What helps a nanobody grip a type III secretion system protein: a mutation-by-mutation walkthrough

The residue that stands out at this site is a surface arginine on one of the target's helices, because three acidic side chains of the starting binder form salt bridges with it. The target is a type III secretion system protein from Escherichia coli, possibly just one domain of it, and the binder is a nanobody. Both the structures and the binding verdicts here come from computation; nobody measured them.

Target sequence: MKYISLLLFILLLCGCKQQELLNHLDQQQANDVLAVLQRHNINAEKKDQGKTGFSIYVEPTDFASAVDWLKIYNLPGKPDIQISQMFPDPTHVIWTQA
Starting binder: QVQLVESGGGLVRTGGSLRLSCAASGSISRLDVVKWYRQAPGLQREWIATILEDDFVLYASSVEGRFTGSRENEETVYLYLNNLEPEDTAVYYCEVIDETTKASYWGQGTQVTVSS

In silico complex, binder last:
């Protein structure tokens, strides 16, 4: 069944899992990232992660290009508030709006 | 060779306004991605805004709501600085990035001084 094996191989190639590009974004940051990626023909998906904010996913083959464009535009554009992640302190791993 | 020229800096009182410009010179025929930075004495250069060809403008949180970027034409971009405070005192730089080649070009900067 050579044709069935070829079709299954093709389907596996098309079914590659998307890769997380960014997380912990607010709504405006996520929308700005999507706009830039779409401008450069990079397919991306925004996922609402609840308390942790929004995440952006891209195809693995687009990951490097996406990173380059984000650097050029200075996205997500706000200071990194996860400085505590440089130090292994579980009380600072979770970002909150207290 | 000078390729970008910033202008519009000066001395202004707290609460005042200035308009900075970033203009193409030399071999740059079009400003694709225009980024604004500032550097206060003794501090690291800080990104403050990115202005795209289509008036898509991104701001650092430190200046959002007070500064407004706009494109005048393919060769000139403005940054309007409103409600200026002494902490805004810095040399302001524009950087232009060619979206096709990813080449980066810098101006020499324009001084903004805000007095109390």
């Amino acid at each position: 069944m050579k044709y069935i094996s070829l079709l299954l191989f093709i389907l596996l190639l098309c079914g590659c899992k998307q890769q997380e590009l960014l997380n912990h974004l607010d709504q405006q940051q996520a929308n700005d990232v999507l706009a830039v990626l779409q401008r450069h023909n990079i397919n991306a998906e925004k996922k609402d992660q609840g308390k942790t904010g929004f995440s952006i996913y891209v195809e693995p083959t687009d990951f490097a290009s996406a990173v380059d464009w984000l650097k050029i535009y200075n996205l997500p554009g706000k200071p990194d508030i996860q400085i505590s992640q440089m130090f292994p302190d579980p009380t600072h791993v979770i970002w909150t709006q207290a | 060779q000078v390729q970008l020229v910033e202008s519009g800096g000066g001395l202004v009182r707290t609460g005042g306004s200035l308009r900075l410009s970033c203009a193409a010179s030399g071999s740059i025929s079009r400003l694709d991605v225009v980024k604004w930075y500032r550097q206060a004495p003794g501090l690291q250069r800080e990104w403050i805004a990115t202005i795209l060809e289509d008036d898509f403008v991104l701001y650092a949180s430190s200046v959002e709501g007070r500064f407004t970027g706009s494109r005048e034409n393919e060769e000139t971009v403005y940054l309007y600085l409103n409600n200026l405070e002494p902490e805004d005192t810095a040399v302001y730089y524009c950087e232009v990035i060619d979206e096709t080649t990813k080449a980066s070009y810098w101006g020499q900067g324009t001084q903004v001084t805000v007095s109390s």

Numbering simply runs along each chain. The arginine is target Arg39, and binder Glu53, Asp54 (both CDR2) and Glu99 (CDR3) reach it. Nearby, binder Lys35 (CDR1) hydrogen-bonds to target Asn74 and the backbone of target Ile72, binder Thr50 (CDR2) bonds to the backbone of target Tyr73, and binder Lys102 (CDR3) pairs with target Asp68. Each mutant below was compared with the baseline, meaning the best design so far.

The first mutant put leucine in place of Lys35 in CDR1. With this mutation, predicted binding weakened by a large margin, and the baseline stayed put. Lysine had made hydrogen bonds to target Asn74 and to the backbone of target Ile72. The mutant gave no reliable pose, so its contacts can't be read, but leucine's side chain can't hydrogen-bond, which probably hurt.

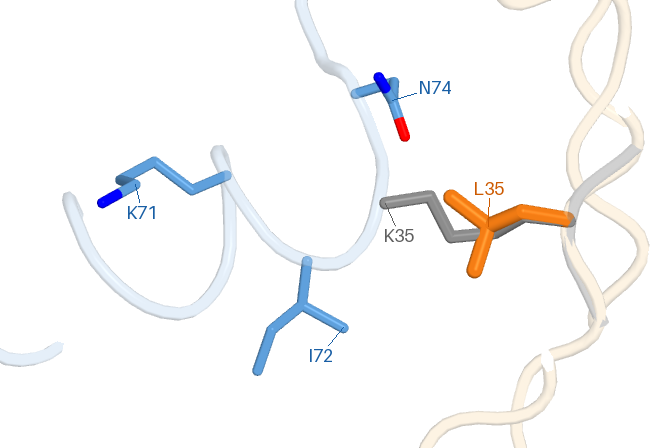
Leucine in place of Lys35, laid onto the earlier design's pose, near target Lys71, Ile72 and Asn74; old side chain gray, new one orange, target residues blue. Here and below, any dashes link polar atoms that lie close in one sampled model; the text counts only contacts that most of the models share.

Next came valine in place of Leu58, in CDR2. This mutant was compared with the baseline and its predicted binding was judged better, so it became the new baseline. Leucine had touched target Asp32 and Leu75; valine kept only Leu75. Binder Thr50 also picked up a hydrogen bond to target Asn74. Perhaps the shorter side chain simply fits better here.

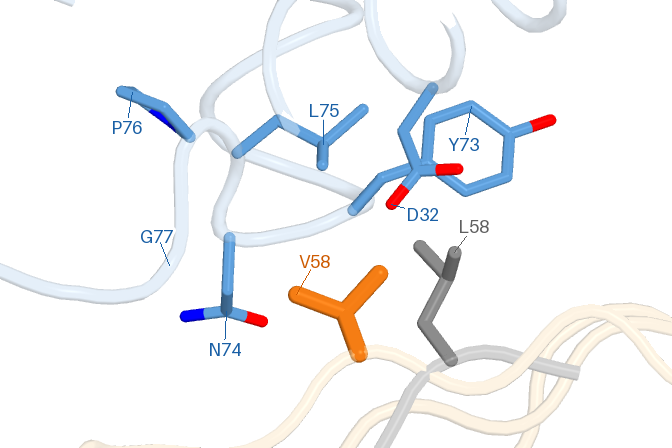
Valine in place of Leu58, with target Asp32, Tyr73, Asn74, Leu75, Pro76 and Gly77.

Then isoleucine replaced Val33 in CDR1. Incorporating it was predicted to boost affinity, and it was carried forward. Valine had rested against target Tyr73 alone, while isoleucine reached both Ile72 and Tyr73 of the target. The likely reason is one extra carbon's worth of greasy surface against a greasy patch.

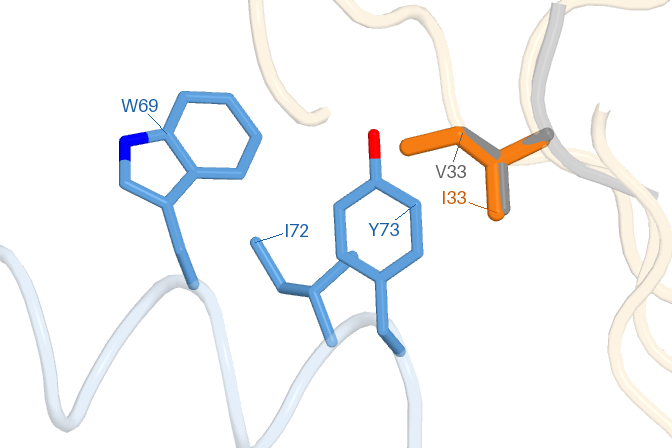
Isoleucine in place of Val33, with target Trp69, Ile72 and Tyr73.

A triple mutant followed: alanine in place of Leu52 and leucine in place of Glu53, both in CDR2, plus leucine in place of Asp98 in CDR3. Against the baseline, it likely won on binding, and all three mutations were kept. Residue 52 moved from target Arg39 to target Tyr73, and the new Leu53 covered Arg39, where Glu53 had held no steady contact in that baseline. Binder Asp54 regained a salt bridge with Arg39, though Thr50 lost its bond to target Asn74. Residue 98 touched nothing on the target before or after. A better mix of packing and charge around Arg39 may explain the gain, but the three mutations can't be separated here.

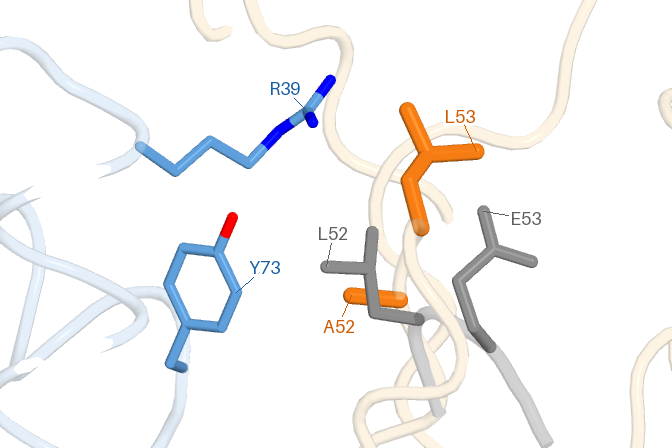
Alanine in place of Leu52 and leucine in place of Glu53, with target Arg39 and Tyr73.

The following mutant had asparagine in place of Leu53. With it in place, the binder appeared to underperform the baseline badly in the prediction, so the baseline was unchanged. Leucine's packing on target Arg39 vanished, the pose shifted, and binder Thr50 lost its hydrogen bond to the backbone of target Tyr73. Asparagine is more polar and probably a poor stand-in for a greasy side chain here.

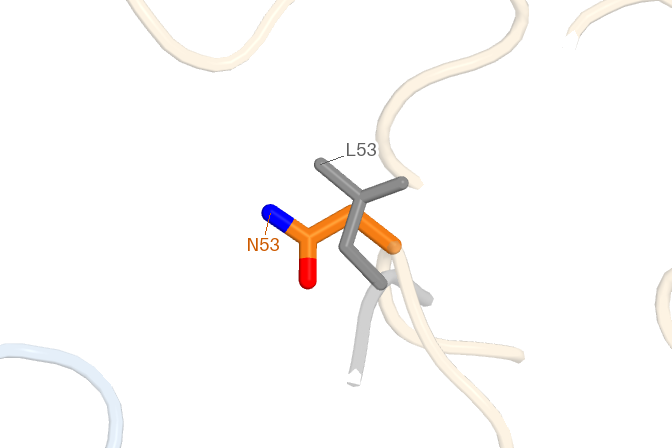
Asparagine in place of Leu53, with the old binder laid onto the new pose; no target residue is close enough to be drawn.

Serine in place of Thr50, also in CDR2, was next. For this target the mutation was predicted to be strongly unfavorable, and it was dropped. Serine kept both the hydrogen bond to the backbone of target Tyr73 and the packing on that residue. Yet the pose shifted, and binder Trp47 and Leu53 lost their contacts with target Asn74 and Arg39 respectively. Serine lacks threonine's methyl group, which may matter, but the contacts at this position don't explain so large a drop.

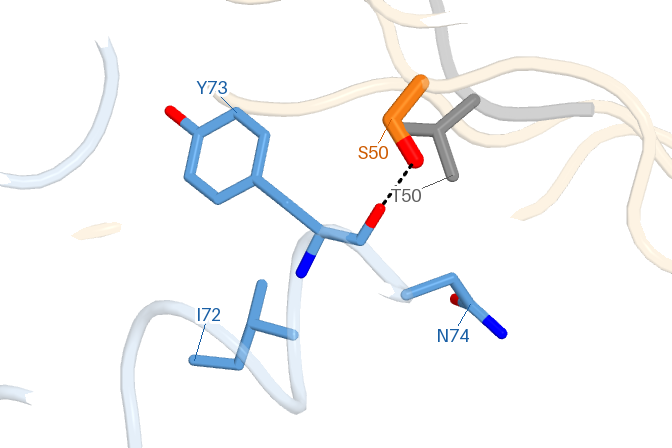
Serine in place of Thr50, with target Ile72, Tyr73 and Asn74.

Another triple mutant combined arginine in place of Lys35, lysine in place of Tyr59 in CDR2, and aspartate in place of Glu99. With these mutations, predicted binding weakened greatly, and the baseline held. Arg35 kept the Ile72 contacts but lost the hydrogen bond to target Asn74. Asp99 gave up the salt bridge with target Arg39 and sat against target Trp69 instead. Tyr59 had only grazed target Gly77, and Lys59 made no steady contact. Aspartate's shorter reach could be part of it, but the blame can't be divided.

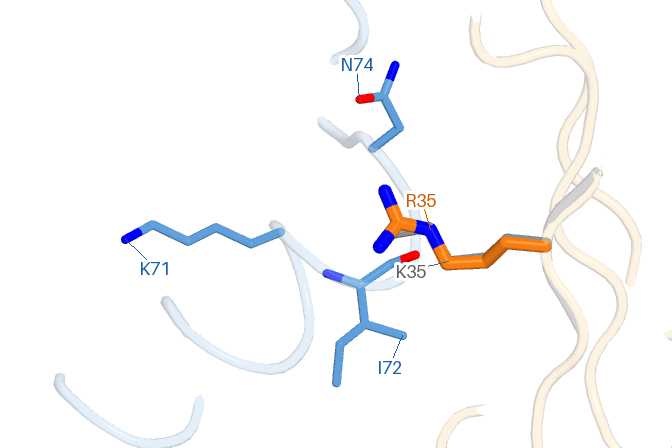
Arginine in place of Lys35, with the old binder laid onto the new pose, near target Lys71, Ile72 and Asn74.

After that came asparagine in place of Thr50, isoleucine in place of Leu53 and leucine in place of Ile97 in CDR3, all together. This mutant was compared with the baseline and its predicted binding was judged far worse, so nothing carried over. The originals had covered target Tyr73, Arg39 and Ile72 in turn. No trustworthy pose came out, so there are no new contacts to explain the loss or to single out a mutation.

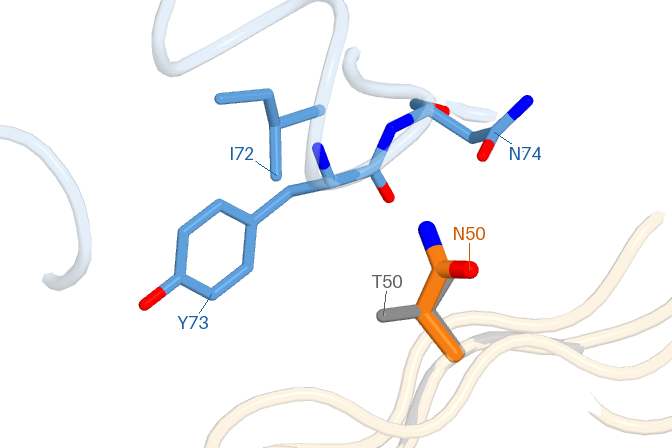
Asparagine in place of Thr50, laid onto the earlier design's pose, with target Ile72, Tyr73 and Asn74.

The next trio was tryptophan in place of Arg30 in CDR1, tyrosine in place of Ala52 and glutamine in place of Tyr59. Incorporating them was predicted to reduce affinity sharply, and the baseline remained. Arg30 had sat near target Arg39, like charge facing like charge, and Trp30 removed that without finding a contact of its own. Tyr52 touched target Arg39, His40 and Tyr73, more than Ala52 did, but the pose shifted and binder Leu53 came off Arg39. Tyrosine's bulk may have forced that shift, though the mutations weren't tested apart.

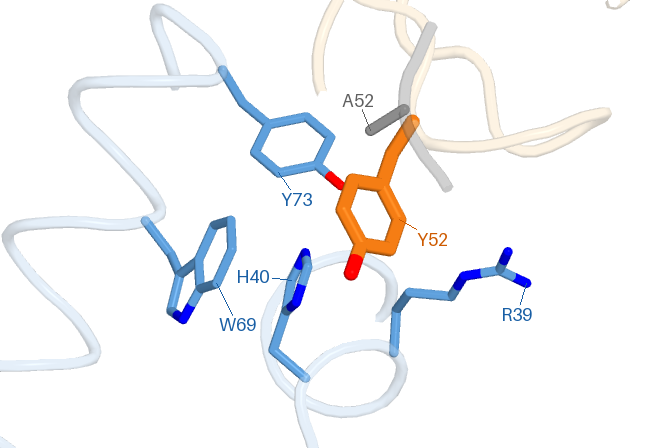
Tyrosine in place of Ala52, with the old binder laid onto the new pose, near target Arg39, His40, Trp69 and Tyr73.

Lysine in place of Tyr59 was then tried alone. Against the baseline, it likely tied on binding, and the baseline was left as it was. Tyrosine's faint touch on target Gly77 disappeared and nothing else changed, which suggests this position carries little of the interface.

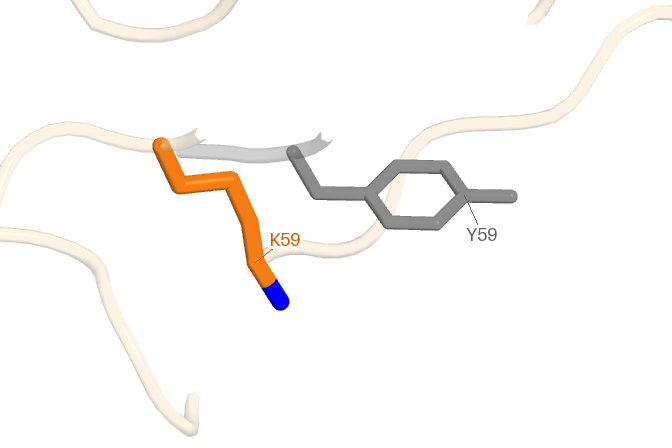
Lysine in place of Tyr59; no target residue is close enough to be drawn.

Another combination had threonine in place of Lys35, glutamate in place of Leu53 and leucine in place of Glu99. With all three in place, the binder appeared to fall far short of the baseline in the prediction, and it was discarded. There was again no dependable pose to read. Leu99 can't form the salt bridge that Glu99 made with target Arg39, a plausible part of the loss, but the mutations came as a set.

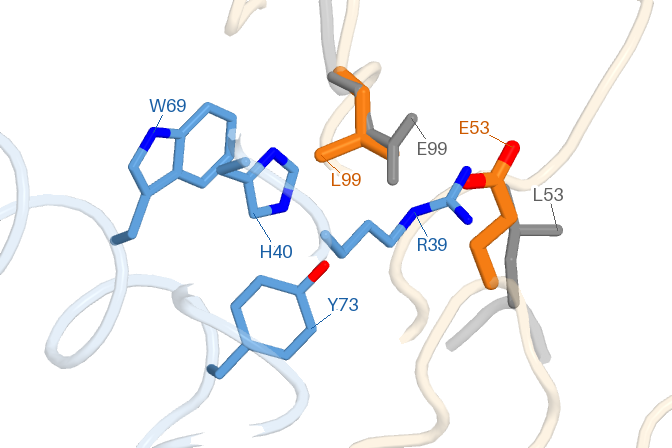
Leucine in place of Glu99 and glutamate in place of Leu53, laid onto the earlier design's pose, with target Arg39, His40, Trp69 and Tyr73.

Tryptophan in place of Ile97 followed. For this target it was predicted to be highly unfavorable, so the baseline stood. Trp97 still packed on target Ile72 and added target Trp69, but the binder settled into a different pose. The side chain is probably too big for the space isoleucine occupied.

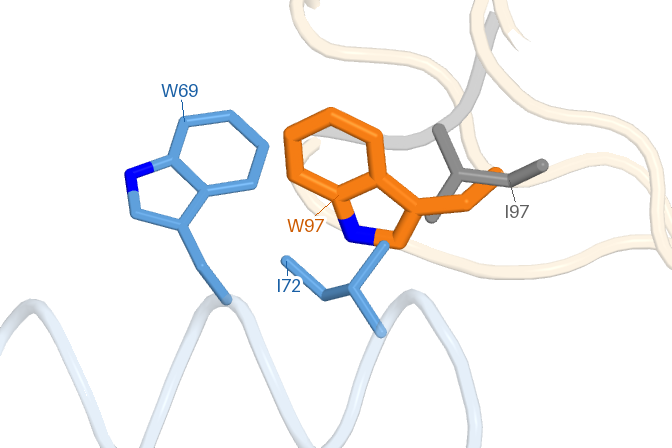
Tryptophan in place of Ile97, with target Trp69 and Ile72.

Leucine in place of Lys35 was then repeated, this time on the improved baseline. With the mutation, predicted binding again weakened by a wide margin, and it was not kept. This pose was readable: both hydrogen bonds were gone, leucine only brushed target Ile72, Tyr73 and Asn74, and binder Leu53 lost target Arg39. Losing a polar side chain here looks costly.

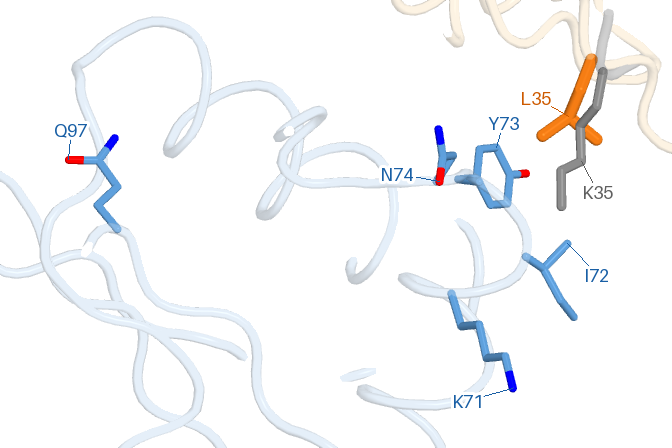
Leucine in place of Lys35, with target Lys71, Ile72, Tyr73, Asn74 and Gln97.

The next mutant carried isoleucine in place of Leu53, valine in place of Ile97 and serine in place of Glu99. It was compared with the baseline and its predicted binding was judged far worse, leaving the baseline in place. Val97 still packed on target Ile72, but Ile53 lost target Arg39, and Ser99 lost the salt bridge to it. Serine has no charge to offer that arginine, a likely contributor, though not an isolated one.

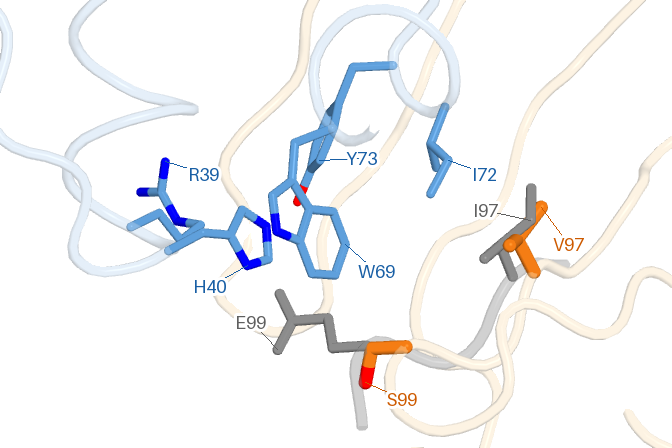
Serine in place of Glu99 and valine in place of Ile97, with target Arg39, His40, Trp69, Ile72 and Tyr73.

Asparagine in place of Lys35 came next. Incorporating it was predicted not to alter affinity, and the baseline was retained. Asn35 kept the hydrogen bonds to target Asn74 and the backbone of target Ile72, losing only the packing on Ile72. Binder Tyr37 gained a bond to Asn74 as Trp47 lost one. The hydrogen bonds seem to matter more than the positive charge.

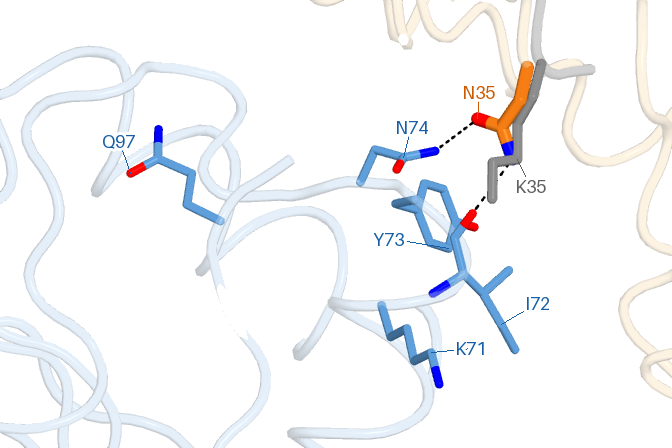
Asparagine in place of Lys35, with target Lys71, Ile72, Tyr73, Asn74 and Gln97.

Then glycine took the place of Lys102 in CDR3. Against the baseline, it likely lost on binding, and it was not adopted. Lysine had formed a salt bridge with target Asp68 and packed on target Trp69 and Ile72. Glycine, with no side chain to do either, made no steady contact.

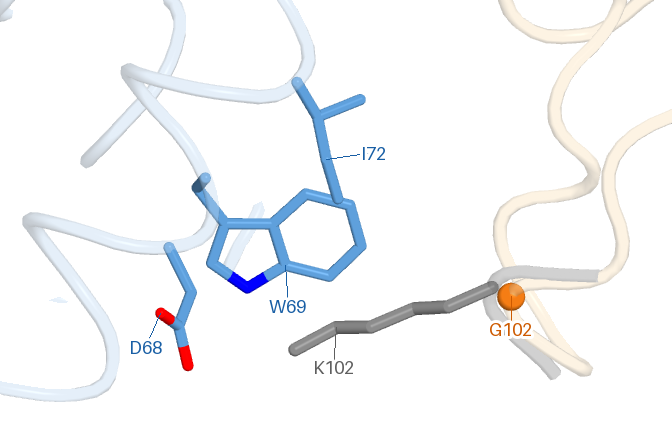
Glycine in place of Lys102, with target Asp68, Trp69 and Ile72.

Last was aspartate in place of Leu53. With it in place, the binder appeared to underperform the baseline by a large margin in the prediction, so the baseline survived. Asp53 did form a salt bridge with target Arg39, but binder Asp54 lost its own, the pose shifted, and binder Phe56 came off target Leu75. One charge pair seems to have replaced another, at the cost of leucine's packing.

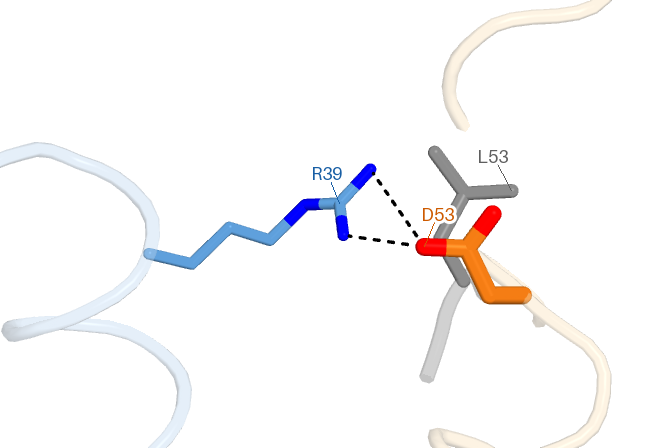
Aspartate in place of Leu53, with target Arg39.

The overall best was therefore the triple mutant with Ala52, Leu53 and Leu98, built on Val58 and Ile33. It was predicted to bind far better than the starting design.

Final binder: QVQLVESGGGLVRTGGSLRLSCAASGSISRLDIVKWYRQAPGLQREWIATIALDDFVVYASSVEGRFTGSRENEETVYLYLNNLEPEDTAVYYCEVILETTKASYWGQGTQVTVSS

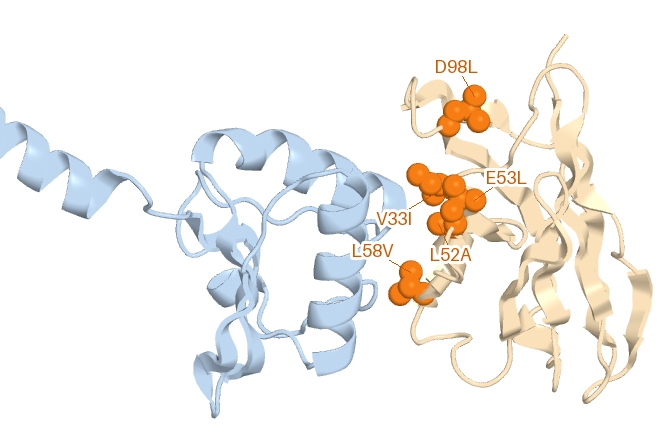
The whole final complex, target pale blue and binder pale orange, with the side chains that differ from the start as orange spheres.

So what does this target want, going by the predictions? Around target Arg39, they favor acids at binder positions 54 and 99 with a leucine at 53 packing alongside. Asparagine or aspartate at 53 cost a lot on its own; isoleucine and glutamate there failed only in combinations. Replacements for Glu99 also failed only in groups, and Asp54 was never varied. Position 35 favors a polar side chain that bonds to target Asn74 and the Ile72 backbone: lysine and asparagine came out level, and leucine failed twice. Arginine and threonine there remain unsettled, since each was tested with other changes. Keep threonine at 50, as even serine was costly. Against the greasy patch of target Ile72, Tyr73 and Leu75, the predictions favor isoleucine at 33, valine at 58 and isoleucine at 97, where tryptophan should be avoided. Small alanine at 52 looks sensible, but it was never tested alone. Keep lysine at 102 for target Asp68. Position 59 looks tolerant, at least of lysine.